Biochemist: The target is an amidohydrolase-related domain-containing protein from Micrococcales.

Target sequence: MRTVDAHLHLWNRADGYRWLDGADEVLRRDVTAEEAGAELRAAGVDTAVLVQADDTEADTEFLLDTAEAHDWIVGVVGWVPIDDATRAERLLDHWADRRALRGVRQLLHDDPRDGLLSTPDARRLAALLAERDLVLDVPNAFPRLLGDATALAAAVTDLTIVVDHLAKPPTDPAGFDVWSAQLTAIAALPNTVAKVSGLSTAGRRFAADDARRAWDVALDGFGPDRLMVGGDWPITLTSGGYAPVWAALTELVGTLSPAERAMLLGGTAARVYRLDDVA

Starting minibinder: ASERQIRRLERGLEAFLTVVLNYPAGSMPYRVAAKTVEAILFAMAHYLTPEEYDRVVERVIERLRQ

Backbone model:
């Protein structure tokens, strides 16, 4: 039916993003809704969910304002502080009427502190999100975060936890074994879903075969009704561009039935992020 | 719990314990896998009856002792 790119980034560089100082030059600029919209249209992608690129209120405000200005942006995963549930609650209340906000994420994989998902504040935030029908995205979870994400999902069964980028599978054999076991374990919890996204290598054109081993593990663990595809624009600029990356993801899911492909390409995201309004 | 849910939790427990048993204590694979044990057992206690829980544990242990 309607396709959903479950993982798209935009940024207004004036709003921060220290990590961009070390990024590929093609990324070190404003990444606008106009450019992204043209890329999606050229690839035949109907809608997208925006995801925070920095742990700031300014980034989240930009994404919410942008979603409200463009009808093809159907959801936003913003940021609240996982280590300060009182401030997080105030931000969620402040944004309560911003209908595009469907979840939150923090760039925990870049934080040197361990155990942030295992704190009392993280547990309080998880409950606040569940009460509001918001989800928690966890970025790049392997190896440091995936166990803690599993524990949080097990403890707060009303919260949906979204594993971004299949937790970033490693390439070494021992690492892959551990990643496969941890992904299988979190997938055993019914309140978890995962994004087939962000699996490319910079400087190398992304092809479906590059993701096939990890895809097989994820499909076996989650099933098609708990998986969703994401383009990860503008990172795609380092691996062949948006349309070729989306085509490769479409090829990857092409062995599924038409109904199962529809789940991967939009249905799961629409359910998980509650993207459908009353028609 | 449904047959599908029991099967998924059983697979999750077995996958994790397989890594714990096949890698040296203190190694990265062992340490990373060991962090998941409590979460999976807690989830099993939540989703499974005590009888289902005990049967899952028994089946996994039996398969791993061979």
């Amino acid at each position: 039916m309607r396709t959903v790119d479950a993982h798209l980034h935009l940024w207004n560089r004036a709003d921060g993003y220290r990590w961009l100082d070390g990024a590929d030059e093609v990324l070190r600029r404003d990444v606008t809704a106009e450019e992204a919209g043209a890329e999606l249209r050229a690839a035949g992608v109907d809608t997208a969910v925006l995801v925070q690129a920095d742990d700031t209120e300014a980034d989240t405000e930009f994404l919410l304002d942008t979603a409200e200005a463009h009808d093809w942006i159907v959801g936003v995963v913003g940021w609240v502080p996982i280590d300060d549930a009182t401030r997080a609650e105030r931000l969620l209340d402040h944004w309560a009427d911003r209908r595009a906000l469907r979840g939150v994420r923090q760039l925990l994989h870049d934080d040197p502190r361990d155990g942030l998902l295992s704190t009392p504040d993280a547990r309080r935030l998880a409950a606040l999100l569940a009460e509001r029908d918001l989800v928690l995205d966890v970025p790049n979870a392997f190896p440091r975060l995936l166990g803690d994400a599993t524990a949080l999902a097990a403890a707060v069964t009303d919260l949906t936890i979204v594993v971004d980028h299949l937790a970033k599978p490693p390439t070494d054999p021992a690492g892959f074994d551990v990643w496969s076991a941890q992904l299988t374990a979190i997938a055993a919890l019914p309140n978890t879903v995962a994004k087939v996204s962000g699996l490319s290598t910079a400087g190398r054109r992304f092809a479906a075969d590059d993701a096939r081993r990890a895809w097989d593990v994820a499909l076996d663990g989650f099933g098609p009704d708990r998986l969703m595809v994401g383009g990860d624009w503008p990172i795609t600029l380092t691996s062949g561009g948006y349309a070729p990356v989306w085509a490769a993801l479409t090829e990857l899911v092409g062995t599924l039935s038409p109904a199962e492909r529809a789940m991967l390409l939009g249905g799961t995201a629409a359910r998980v992020y509650r993207l459908d309004d009353v028609a | 719990a449904s047959e599908r849910q029991i099967r998924r939790l059983e697979r999750g427990l077995e996958a994790f314990l397989t890594v714990v048993l096949n890698y040296p204590a203190g190694s990265m694979p062992y340490r990373v896998a060991a962090k998941t044990v409590e979460a999976i057992l807690f989830a099993m206690a939540h989703y499974l009856t005590p009888e289902e829980y005990d049967r899952v544990v028994e089946r996994v242990i039996e398969r791993l002792r061979q």

Structural biologist: Every structure and binding outcome discussed here is computationally predicted, not measured.

Biochemist: What does R11K, in the binder's first helix, do?

Structural biologist: It is expected to give a stronger binder. R11 forms a salt bridge with target D220. Lysine keeps that bridge, adds a hydrogen bond to the D220 backbone and rests against target T184, so the shorter side chain seems to fit better. This variant becomes the reference, the design on which further mutations are made and judged.

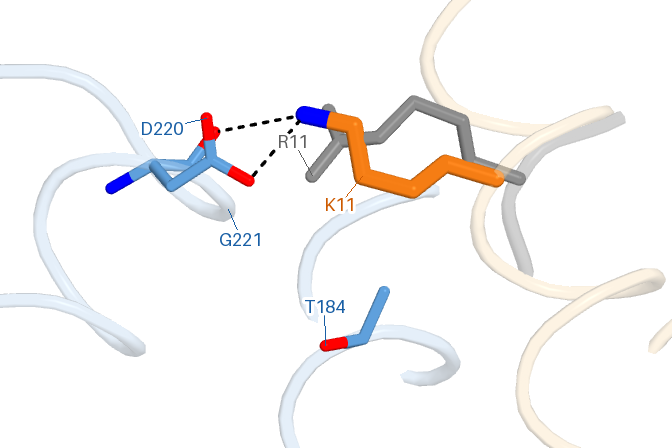
R11K beside target T184, D220 and G221, with the old side chain gray, the new one orange and target residues blue. Throughout, dashed lines are the polar contacts of just the one model drawn; the discussion ignores those that don't recur across predictions.

Biochemist: And A15L, a turn further along?

Structural biologist: That should be a much weaker binder. A15 sits against target A181 and T184, and with leucine the binder cannot be placed reliably. The helices probably approach too closely for a bulky side chain.

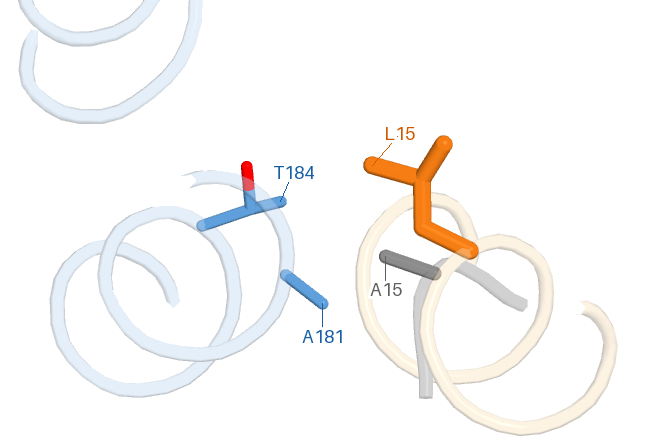
A15L laid onto the reference pose, near target A181 and T184.

Biochemist: What about A43M, in the second helix?

Structural biologist: A much weaker binder is expected. A43 touches target L189, while the methionine variant has no dependable binding mode. Methionine suits a leucine neighbour chemically, so size is the likely problem.

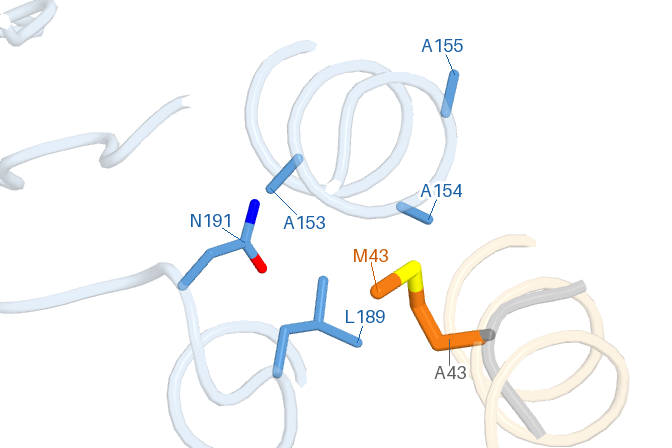
A43M laid onto the reference pose, near target A154, L189 and N191.

Biochemist: How does T36Q/F42Q, on the same helix, fare?

Structural biologist: Predicted binding is about unchanged, so neither is kept. T36 touches target G147; glutamine also reaches T150, Q182 and A185, hydrogen bonding to T150 and the Q182 backbone. Binder position 42 meets target A154 either way. Elsewhere, binder K35 gains a salt bridge to target D148, while binder Y23 trades target A174 and D177 for V178. Gains and losses may cancel.

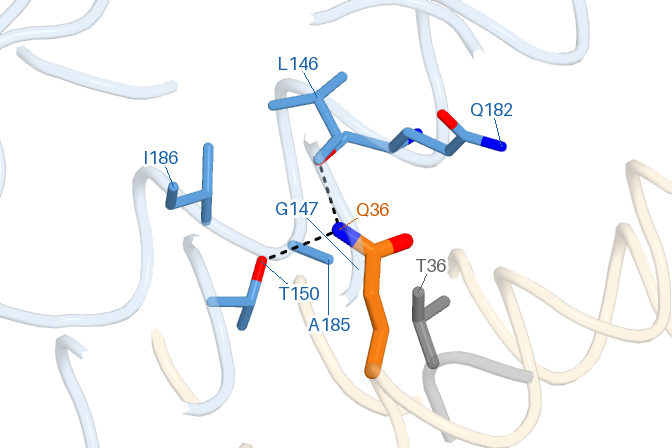
T36Q among target G147, T150, Q182 and A185.

Biochemist: What happens with Y47R?

Structural biologist: It is expected to be a weaker binder. Y47, on the second helix, lies across target loop residues T157 and P190, and arginine retains only P190. Binder T36, A43 and H46 also lose contacts. A flat ring plausibly covers this loop better than a flexible, charged chain.

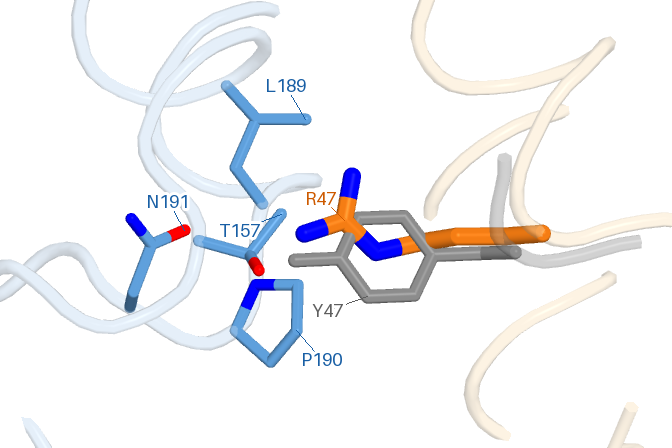
Y47R beside target T157 and P190.

Biochemist: Back on the first helix, what about R8Y?

Structural biologist: The prediction is a much weaker binder. R8 leans on target A188 and hydrogen bonds to the backbone of target G221 and F222. Tyrosine yields no trustworthy pose, perhaps because it cannot replace arginine's several hydrogen bond donors.

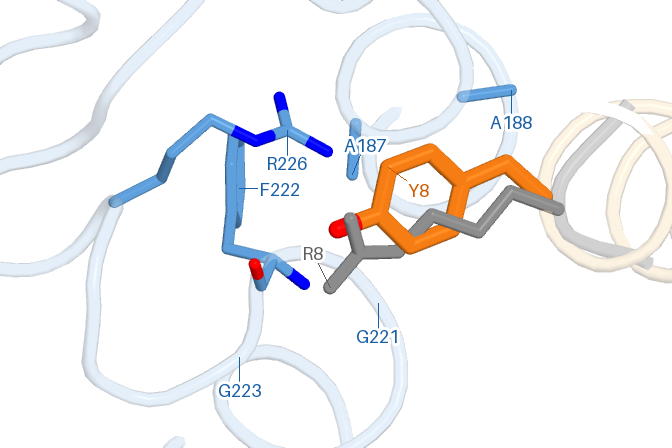
R8Y laid onto the reference pose, near target A188, G221, F222 and R226.

Biochemist: And R8M/F16R?

Structural biologist: This too is expected to be a much weaker binder, with no settled placement. Methionine cannot donate R8's side-chain hydrogen bonds. F16, also on the first helix, covers target A181, Q182 and A185, where arginine would bring charge to a largely nonpolar patch. Either mutation could be responsible.

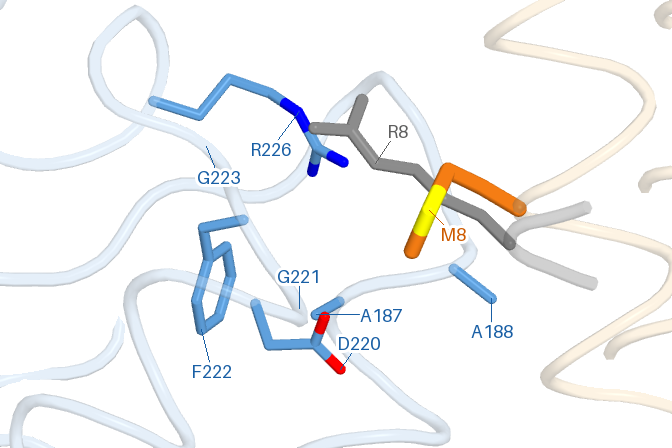
R8M with target A188, G221, F222 and R226.

Biochemist: What comes of R4Y/I40E?

Structural biologist: The pair should make a much weaker binder. In the reference, first-helix R4 forms a salt bridge with target D225, and second-helix I40 rests on target A185. The variant's pose is uncertain. Losing the bridge or burying a carboxylate could each hurt, and this round cannot separate them.

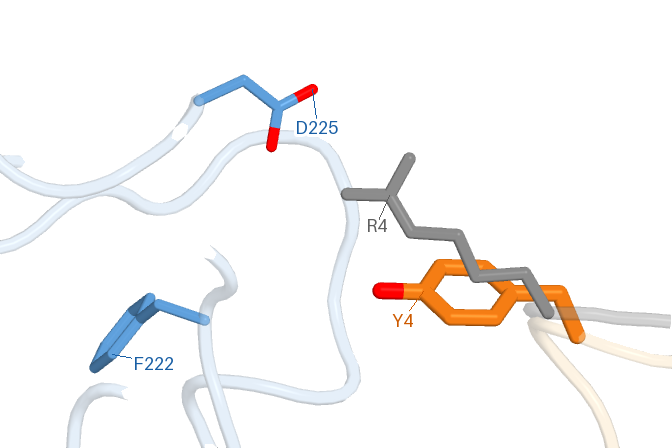
R4Y with target F222 and D225.

Biochemist: What does R8A do?

Structural biologist: Again a much weaker binder is predicted, without a reliable pose. R8 lies near the target's positively charged R226, but any repulsion that alanine relieves is apparently worth less than arginine's hydrogen bonds and packing.

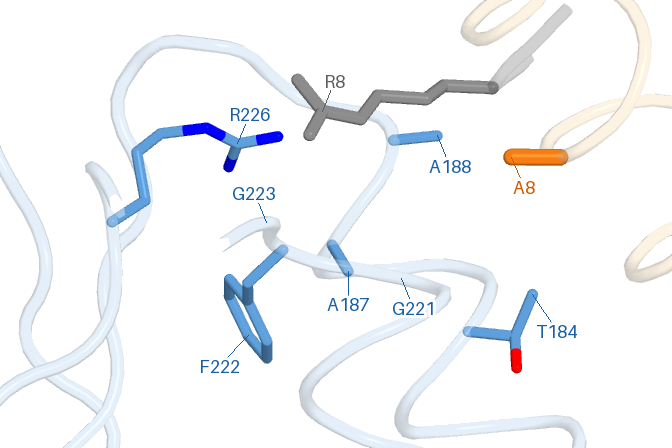
R8A with target A188, G221, F222 and R226.

Biochemist: How about R8K/T36L?

Structural biologist: That is expected to be a weaker binder. Lysine preserves R8's charge but has less reach, and leucine puts more bulk where T36 meets target G147. The modelled complex is too uncertain to show what either does.

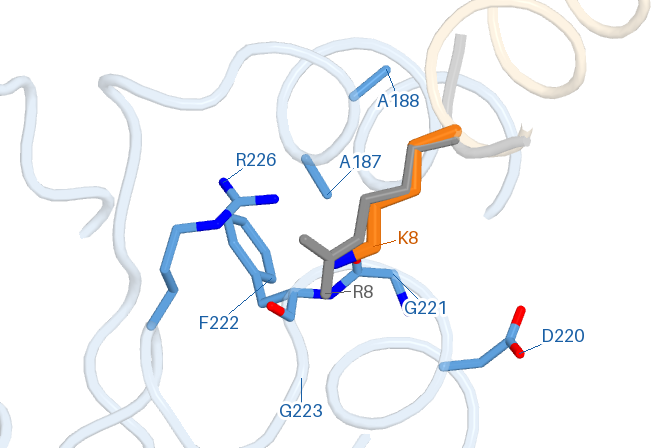
R8K, from the double mutant, with target A188, G221 and F222.

Biochemist: And R8K alone?

Structural biologist: It also comes out as a weaker predicted binder with no clear pose, so T36L isn't needed to explain the previous round. The setback is smaller than with tyrosine or alanine. I infer that positive charge helps, but that arginine's guanidinium group suits the target's backbone carbonyls better.

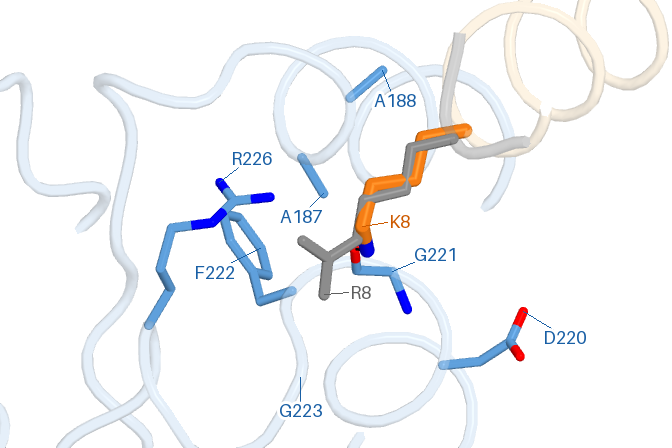
R8K alone with target A188, G221 and F222.

Biochemist: What is the outcome for F16V/F42Q?

Structural biologist: It is expected to be a much stronger binder, and both mutations join R11K in the reference. Where F16 covers target A181, Q182 and A185, valine touches only A181. Q42 keeps the contact with target A154. Binder V19 and M28 now reach target V178, and binder K35 pairs with target D148, although binder T36 leaves target G147. Removing a bulky ring may let the helices settle better, but this round alone cannot assign the credit.

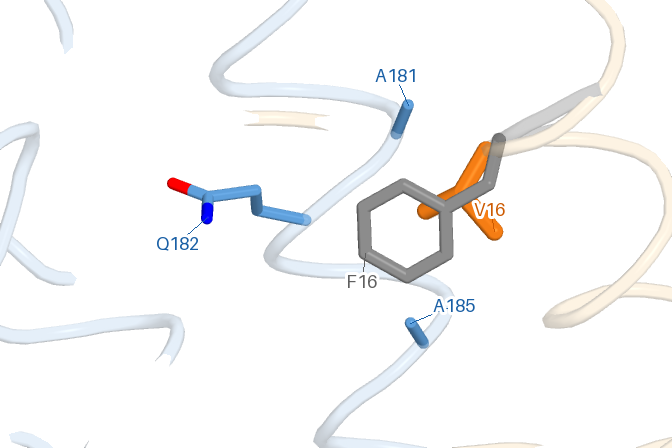
F16V facing target A181, Q182 and A185.

Biochemist: On that reference, what does Y47M do?

Structural biologist: It should bind about equally well, so Y47 stays. Methionine holds target P190 but loses T157, and binder R8, L9 and V32 shed interactions too. Those losses don't explain the even outcome, though the contrast with arginine suggests that an uncharged, hydrophobic side chain suffices.

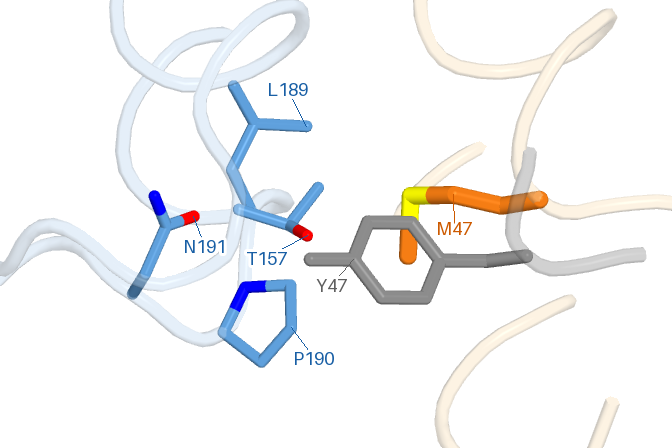
Y47M beside target T157 and P190.

Biochemist: What about T36Q by itself?

Structural biologist: A stronger binder is expected, and it becomes the reference. In this background T36 just hydrogen bonds to target Q182. Glutamine nestles among target L146, T150, Q182 and A185, hydrogen bonding to T150 and the Q182 backbone. Binder V16 shifts from target A181 to Q182 and A185, and binder R8 gains a bond to the target's G221 backbone.

This design differs from the earlier T36Q/F42Q variant only by F16V, which points to valine as important. Positions 16 and 36 face the same target patch, so phenylalanine may crowd the glutamine.

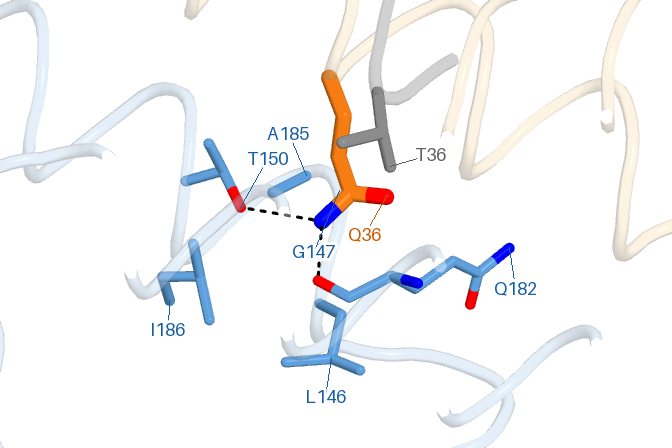
T36Q among target L146, T150, Q182 and A185.

Biochemist: How does L9F, in the first helix, compare?

Structural biologist: It is predicted to be neither a stronger nor a weaker binder, so L9 remains. Both side chains lie against target A188, and binder K11 loses its contact with target T184. The ring finds no additional partner.

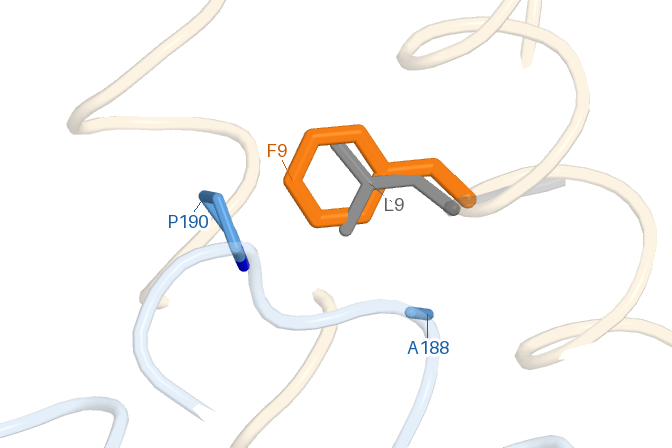
L9F near target A188 and P190.

Biochemist: And A39L/A43V, in the second helix?

Structural biologist: That variant is expected to be a much weaker binder. Position 39 still meets target T150 and A151, and position 43 still meets target L189. The first helix's contacts shift, with R8 losing its bond to target G221 and gaining a salt bridge to target D225. These changes don't readily explain so large a drop. Extra bulk at either position may wedge the surfaces apart.

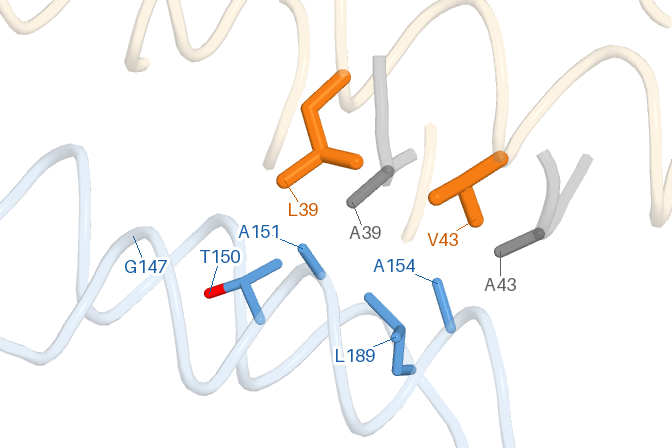
A39L/A43V with target T150, A151 and L189.

Biochemist: Which design comes out best overall?

Structural biologist: The one carrying R11K/F16V/T36Q/F42Q. It is expected to be a much stronger binder than the start, and its interface is modelled with confidence.

Its sequence: ASERQIRRLEKGLEAVLTVVLNYPAGSMPYRVAAKQVEAILQAMAHYLTPEEYDRVVERVIERLRQ

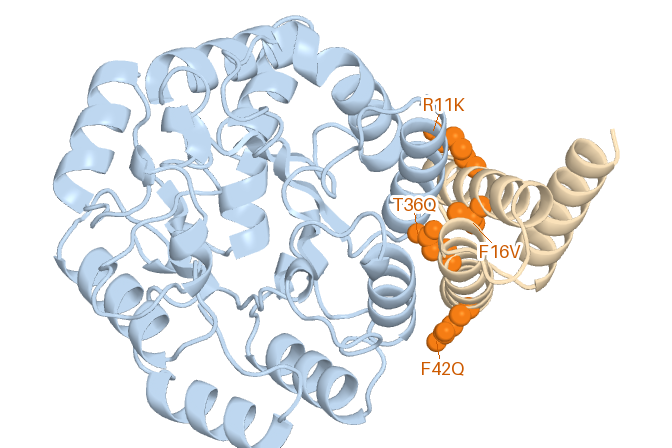
The final complex, with the target pale blue, the binder pale orange and side chains that differ from the start as orange spheres.

Biochemist: So what does this target want from a binder?

Structural biologist: The predictions favor two helices lying close against an alanine-rich surface, anchored by polar side chains. On the first helix, they prefer arginine at 8 for the backbone of target G221 and F222, lysine at 11 for target D220, and compact valine at 16. On the second, they favor glutamine at 36, given V16, to bond with target T150 and Q182, and tyrosine or methionine at 47 against target P190. Binder K35 pairs with target D148, though it is never varied. Glutamine is accommodated at 42, and position 9 accepts leucine or phenylalanine.

They argue against replacing R8, putting arginine at 47, or swapping the alanines at 15 and 43 for long side chains. Bulk at 39, charge at 16 or 40 and loss of R4 also look risky, although each appears only alongside another mutation.